Shaping a helical minibinder against a Hyalangium ABM domain

An arginine on a strand of the ABM domain-containing protein from Hyalangium marks one end of the site considered here. From it, the surface runs past a pair of prolines and a hydrophobic patch to an aspartate on a helix. None of these binders has been made or tested, so every structure and outcome is a prediction.

The target sequence, possibly one domain of a larger protein: MQDEIVYVVAKLQARAGKEEALWKLIEPLVEPTRKEKGCRSYMALRDRSSPTVLTLVEEWDTEADLNTHLALPHLQKVFAQFADLLASPPEIIRYRRLA

The starting minibinder, 85 residues long: MFEVIERYLAKENLSPEEVEEVLEEMHRILEEEAGKLTAEDLKELLRFLEEIAEKMRRSSIPYPAEVKINVLIYYEAVKRLLKRQ

Folding the sequences together gives this model.
């Protein structure tokens, strides 16, 4: 389990009218995250049929690398702003690849 | 209004699943009971979240990062509602 690449899909449902503000909060994280230890890929996607939904699709070498990422102080500051920007808590799900 | 939350908090420790269940109940209250919430109610919710965070900090249970993030999100949400009166 710890040896396998961890896939993450994080769904961020913006409040109506807050989708641009959410992107401005998330966009600066993308390139630095890609440079973090264990980050294999990090993509920000906008749902084509529901533009208030921003989805992060990520690949990490290990759960430990992902846990380190999520504990970073600047990420904690981003999470603290989610109450103003998101309609609901983020849905962050870790996946094992099957195919 | 807070009976479900109080039942969970009466326990010495909460499992990660129990923390999520308390947060789900808080979500329901914030969404469905919004018009009934006084400043005193919001202060009590904040105190519950502080108590959850303290129980988690003292516990040897390895809480998933996602659970900790959600506690933070609700804490900030209630704090901002209280600030707005």
């Amino acid at each position: 389990m710890q040896d396998e690449i961890v896939y993450v899909v994080a769904k961020l449902q913006a409040r109506a009218g807050k989708e641009e503000a959410l992107w401005k909060l998330i966009e600066p994280l993308v390139e630095p995250t890609r440079k973090e230890k264990g980050c294999r890929s990090y993509m920000a996607l906008r749902d084509r049929s529901s533009p208030t939904v921003l989805t992060l699709v990520e690949e990490w070498d290990t759960e430990a690398d992902l846990n380190t990422h999520l504990a970073l102080p600047h990420l904690q500051k981003v999470f603290a702003q989610f109450a103003d920007l998101l309609a609901s808590p983020p849905e962050i799900i870790r996946y094992r690849r099957l195919a | 209004m807070f009976e479900v939350i109080e039942r969970y908090l009466a326990k010495e420790n909460l499992s990660p699943e129990e923390v999520e269940e308390v947060l789900e109940e808080m979500h329901r209250i914030l969404e469905e009971e919004a018009g009934k919430l006084t400043a005193e109610d919001l202060k009590e919710l904040l105190r519950f979240l502080e108590e959850i965070a303290e129980k988690m900090r003292r516990s040897s249970i390895p809480y998933p990062a996602e659970v900790k993030i959600n506690v933070l999100i609700y804490y900030e949400a209630v704090k901002r509602l209280l600030k707005r009166q």

The binder meets the target through its fourth helix. Each candidate carries one or two substitutions in the binder and is compared with the reference, the best design so far, which is initially the starting sequence.

What do V22I and G35E do to the starting design?

Result: The candidate ranks about the same, and the reference stays. Both positions lie in the binder's second helix, and neither makes steady contact with the target before or after, which probably explains the indifference.

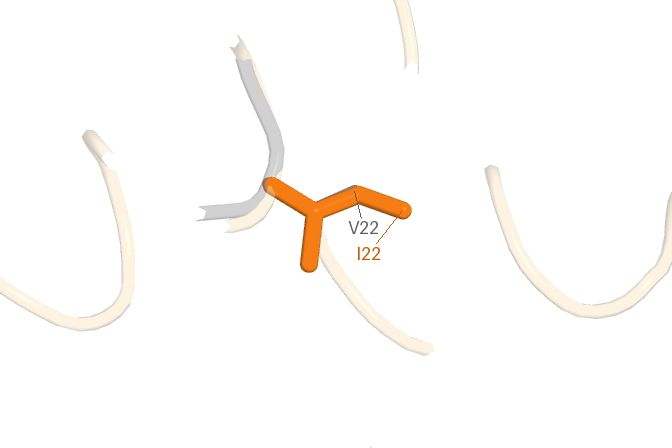
V22I, with no target residue near enough to draw; close-ups show the old side chain in gray, the new in orange and target residues in blue. Throughout, dashed lines are the polar contacts of just the one model drawn; the text follows the consensus of the predictions, so the two can differ.

How does the fourth helix take A65L with A77N?

Result: Predicted affinity is lower, so both are dropped. In the reference, Ala65 rests against the target's Leu70 and Ala77 grazes its Ala83. The candidate has no reliable bound structure. Leucine may crowd the first spot or polar asparagine may suit the second poorly, but the effects cannot be separated.

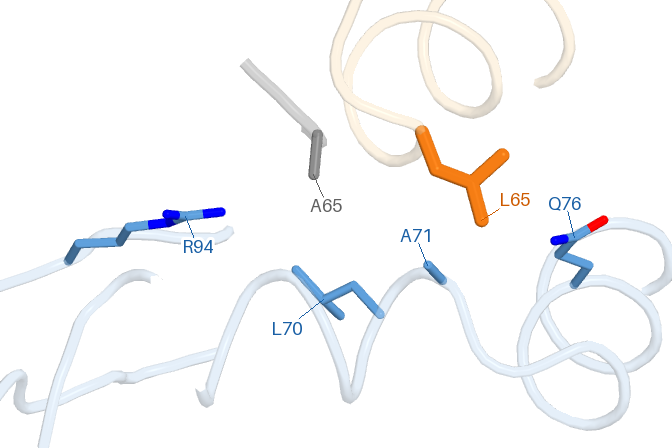
A65L near the target's Leu70, Ala71, Gln76 and Arg94.

What if A65L is paired with Y74F?

Result: This pair also ranks worse and is set aside. The binder's Tyr74 lies against the target's Pro89, and phenylalanine keeps the ring while removing the hydroxyl. With the binding mode uncertain, suspicion falls on the larger change, the leucine shared with the previous candidate, though that is only an inference.

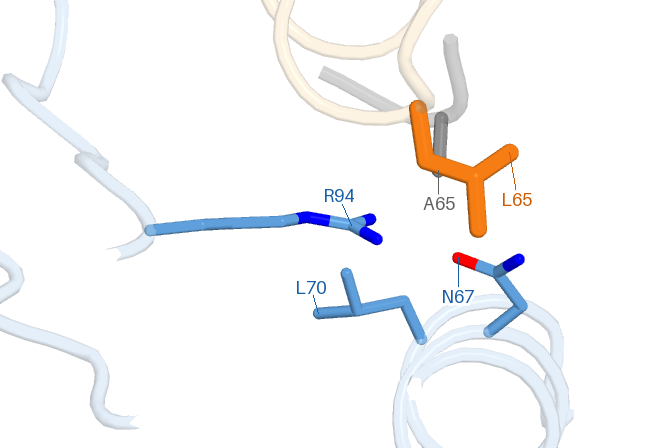
A65L beside the target's Asn67, Leu70 and Arg94.

What happens with E66M and I69Y?

Result: Together they are predicted to impair binding, and neither is kept. The binder's Glu66 touches the target's Ile92 and Arg94, forming a salt bridge with the latter, while Ile69 nestles against the target's Leu70 and Phe79. Methionine gives up the charge, tyrosine adds bulk, and no dependable placement emerges.

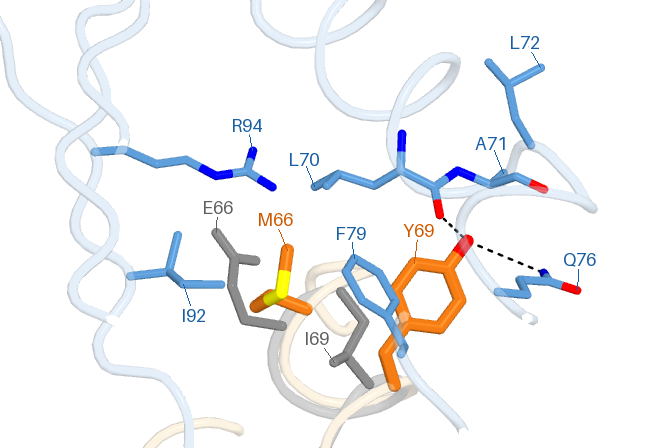
I69Y and E66M with the target's Leu70, Phe79, Ile92 and Arg94 among their neighbors.

What does E76F do alone?

Result: It lowers predicted affinity, so glutamate stays. The binder's Glu76 leans on the target's Ala80. An alanine might seem to invite a hydrophobic partner, yet the candidate cannot be docked with confidence. Perhaps a flexible, polar side chain fits here better than a rigid ring.

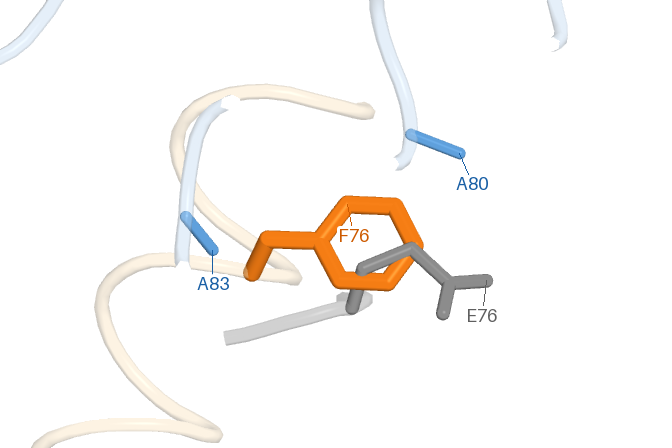
E76F next to the target's Ala80 and Ala83.

And I69W?

Result: The candidate ranks worse and is discarded. Isoleucine supplies a compact hydrophobic surface to the target's Leu70 and Phe79, whereas tryptophan leaves the pose in doubt. Taken with the tyrosine candidate, this suggests limited room for a large ring.

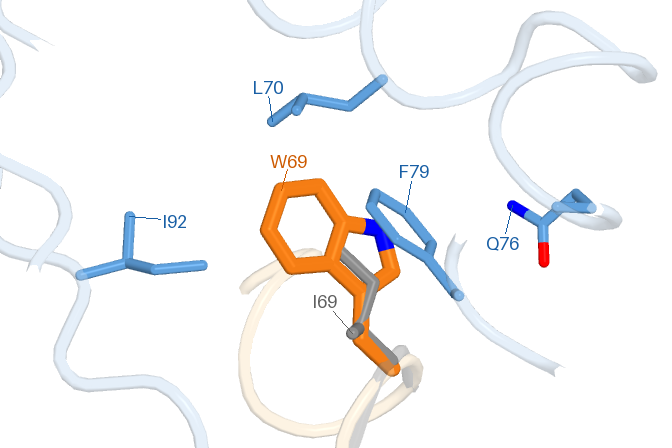
I69W among the target's Leu70, Gln76, Phe79 and Ile92.

How does E66Y compare with the reference?

Result: Predicted affinity falls, and Glu66 is retained. Tyrosine could in principle lie against the target's Ile92 and Arg94, but it cannot form the salt bridge, and no convincing complex appears. As a lone substitution, it shows that position 66 is sensitive, plausibly because of that charge pair.

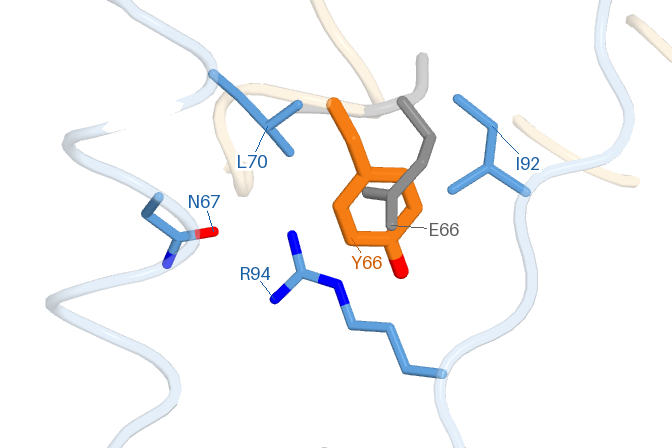
E66Y near the target's Asn67, Leu70, Ile92 and Arg94.

What about E66F with I73M?

Result: The pair ranks worse and goes no further. Phenylalanine again removes the acid facing the target's Arg94. Methionine replaces a branched isoleucine that sits against the target's Phe82 and Pro90. The pose is unresolved, and since the lost charge might suffice, little can be concluded about methionine.

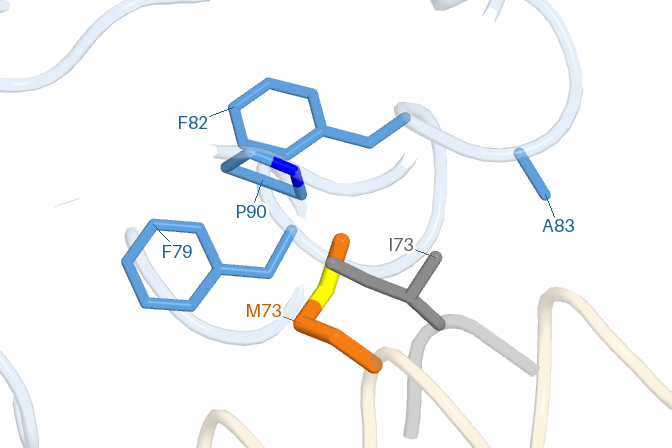
I73M with the target's Phe79, Phe82, Ala83 and Pro90.

Where does combining I69W and R80Y lead?

Result: Predicted affinity is lower, leaving the reference in place. The binder's Arg80 lies against the target's Asp84 and forms a salt bridge that tyrosine cannot reproduce. The candidate lacks a trustworthy pose, but I69W was already unfavorable alone, so the cost of losing the arginine is unknown.

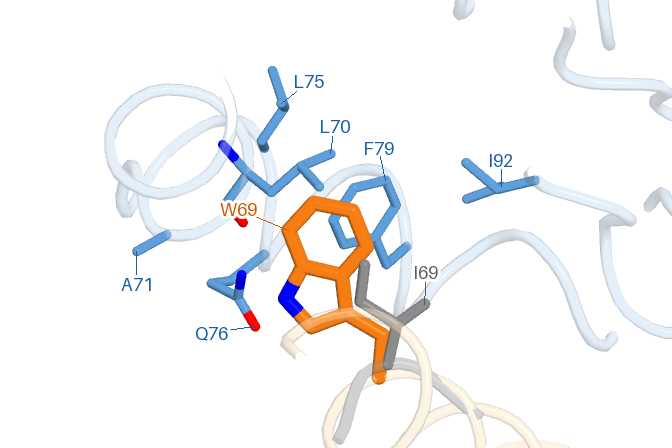
I69W laid onto the earlier design's pose, near the target's Leu70, Gln76, Phe79 and Ile92.

How do E66N and N70E fare?

Result: They are predicted to impair binding and are not adopted. The binder's Asn70 only brushes the target's Pro89 and Pro90. The pair effectively moves an acid one helical turn, from the target's Arg94 toward prolines that offer no countercharge. That may be why no clear binding mode is found.

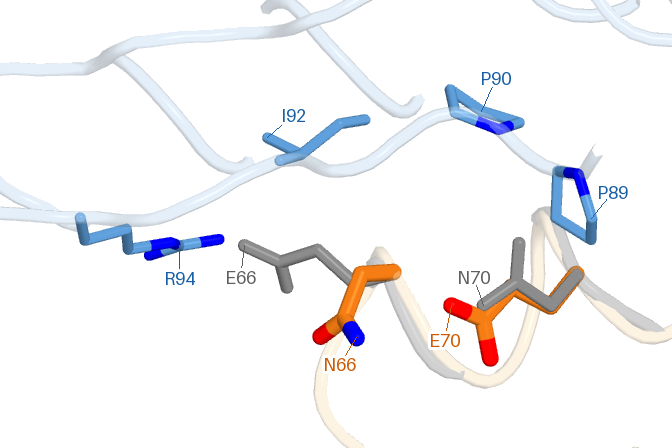
E66N and N70E laid onto the earlier design's pose, by the target's Pro89, Pro90, Ile92 and Arg94.

What is the effect of A77L with L81R?

Result: Predicted affinity is higher, and this candidate becomes the reference. Where Ala77 grazed only the target's Ala83, Leu77 reaches lightly to its Arg15 too. The binder's position 81 has no steady contact as either leucine or arginine. The longer side chain at 77 may fill some space, but such faint contacts do not settle which substitution helps.

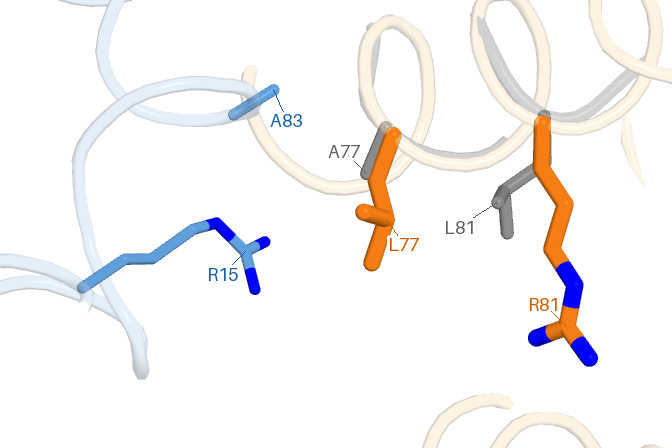
A77L and L81R with the target's Arg15 and Ala83.

What follows from L72E and E76W?

Result: The candidate ranks far worse and is rejected. The binder's Leu72 sits against the target's Gln76, and the binder's Glu76 against the target's Ala80. One substitution charges a hydrophobic contact, while the other revisits a large ring at 76. Either could account for the loss of a credible pose.

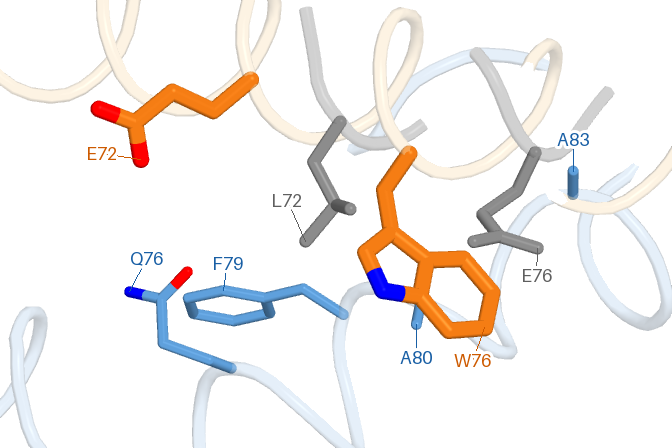
L72E and E76W facing the target's Gln76, Phe79, Ala80 and Ala83.

How does the reference respond to A65L with L77F?

Result: Predicted affinity is much lower, and neither is carried forward. Both enlarge a binder side chain, one beside the target's Leu70 and the other near its Arg15 and Ala83, and the placement becomes unreliable. Every candidate with Leu65 has ranked worse, though always with a second substitution present.

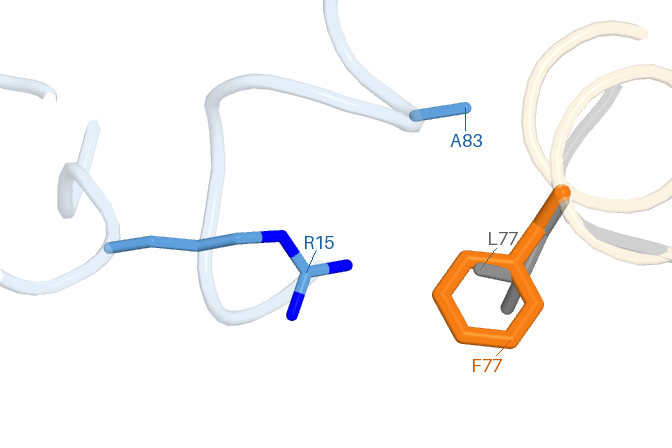
L77F laid onto the earlier design's pose, near the target's Arg15 and Ala83.

What do Y74F and L77A do together?

Result: They rank worse, so Tyr74 and Leu77 remain. Phenylalanine still lies on the target's Pro89, while alanine keeps a faint touch on its Ala83 but no longer reaches its Arg15. Because the binder's Arg81 is still present, this hints that Leu77 contributed to the earlier gain, although the missing hydroxyl could also matter.

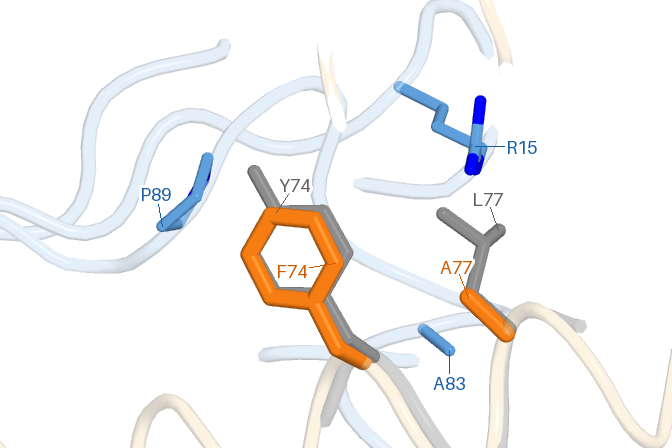
Y74F and L77A with the target's Arg15, Ala83 and Pro89.

What does N70H change?

Result: It is predicted to improve binding greatly, and the candidate is the new reference. Asparagine merely skimmed the target's Pro89 and Pro90. Histidine settles against Pro89 and forms a hydrogen bond to the backbone of Pro90. Its ring likely suits this loop by offering a flat face to one proline and a hydrogen bond donor to the other's carbonyl.

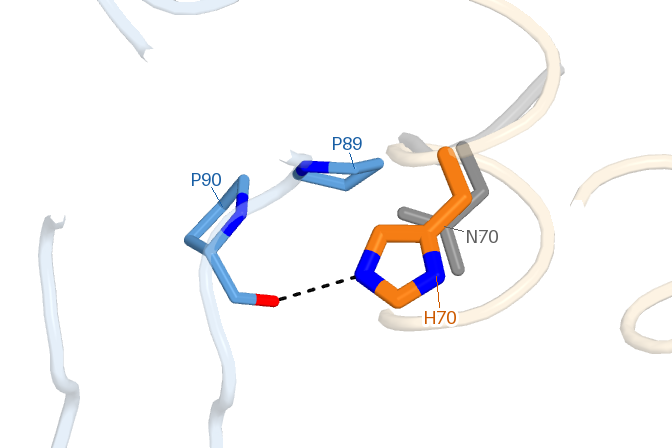
N70H beside the target's Pro89 and Pro90.

What comes of E66D with L72I?

Result: The pair ranks far worse, and the reference holds. Aspartate keeps the charge of the binder's Glu66 but has less reach toward the target's Ile92 and Arg94. Isoleucine branches closer to the backbone than Leu72, which here just grazes the target's Gln76 and Phe79. No firm pose results, so length may matter at 66, but L72I could be responsible too.

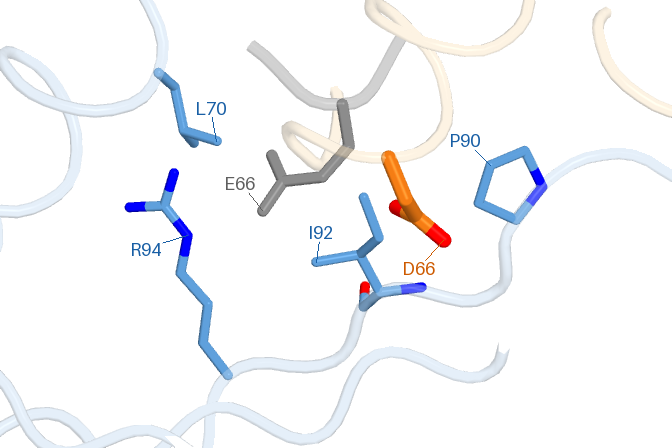
E66D near the target's Leu70, Pro90, Ile92 and Arg94.

How do M26F and Q85R compare with the reference?

Result: Predicted affinity is higher, and both are kept. Position 26 is in the binder's second helix and 85 is at its tail. Neither holds a steady contact with the target before or after, so the contacts do not explain the gain.

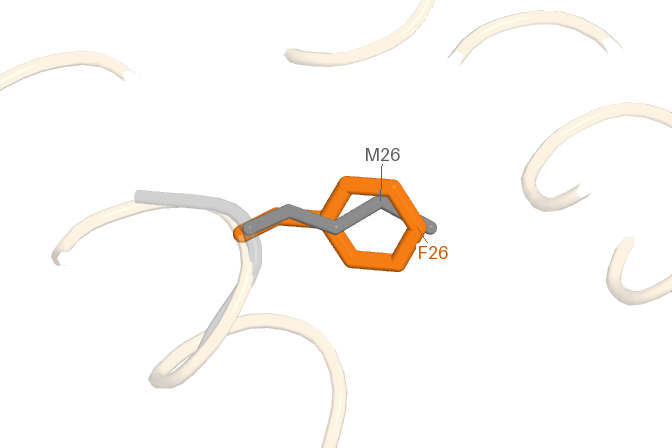
M26F, with no target residue close enough to be drawn.

That candidate is the best overall. It carries M26F, N70H, A77L, L81R and Q85R, ranks far better than the start, and has a confidently predicted interface.

The final sequence: MFEVIERYLAKENLSPEEVEEVLEEFHRILEEEAGKLTAEDLKELLRFLEEIAEKMRRSSIPYPAEVKIHVLIYYELVKRRLKRR

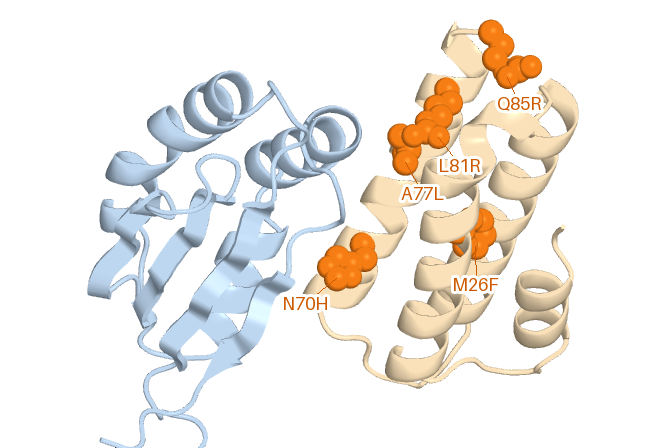
The whole final complex, with the target in pale blue, the binder in pale orange and side chains that differ from the start as orange spheres.

For this target, the predictions favor a helix with a compact hydrophobic center. In the final model, the binder's Ala65 and Ile69 cover the target's Leu70, with Ile69 also meeting Phe79. The binder's Ile73 lies on the target's Phe82, Pro89 and Pro90, and Leu77 rests on the target's Ala83. The target's proline loop suits rings: Tyr74 and His70 both lie on Pro89, and the histidine, with its backbone hydrogen bond, gives the clearest gain from a single substitution.

Around that center, the predictions favor long, complementary charges. The binder's Glu66 pairs with the target's Arg94, and its Arg80 and Arg84 with the target's Asp84, while its Glu76 leans on the target's Ala80 and Ala83. From the second helix, Glu31 pairs with the target's Arg15 and His27 touches the target's Ser88. The binder's Arg81 sits near the like-charged Arg15, so it is not clearly a feature to copy.

The clearest things to avoid are large aromatic side chains at binder positions 66, 69 and 76, each predicted to impair binding on its own. Enlarging Ala65, shortening Glu66 and replacing Leu72 also look unfavorable, though that evidence comes only from paired substitutions.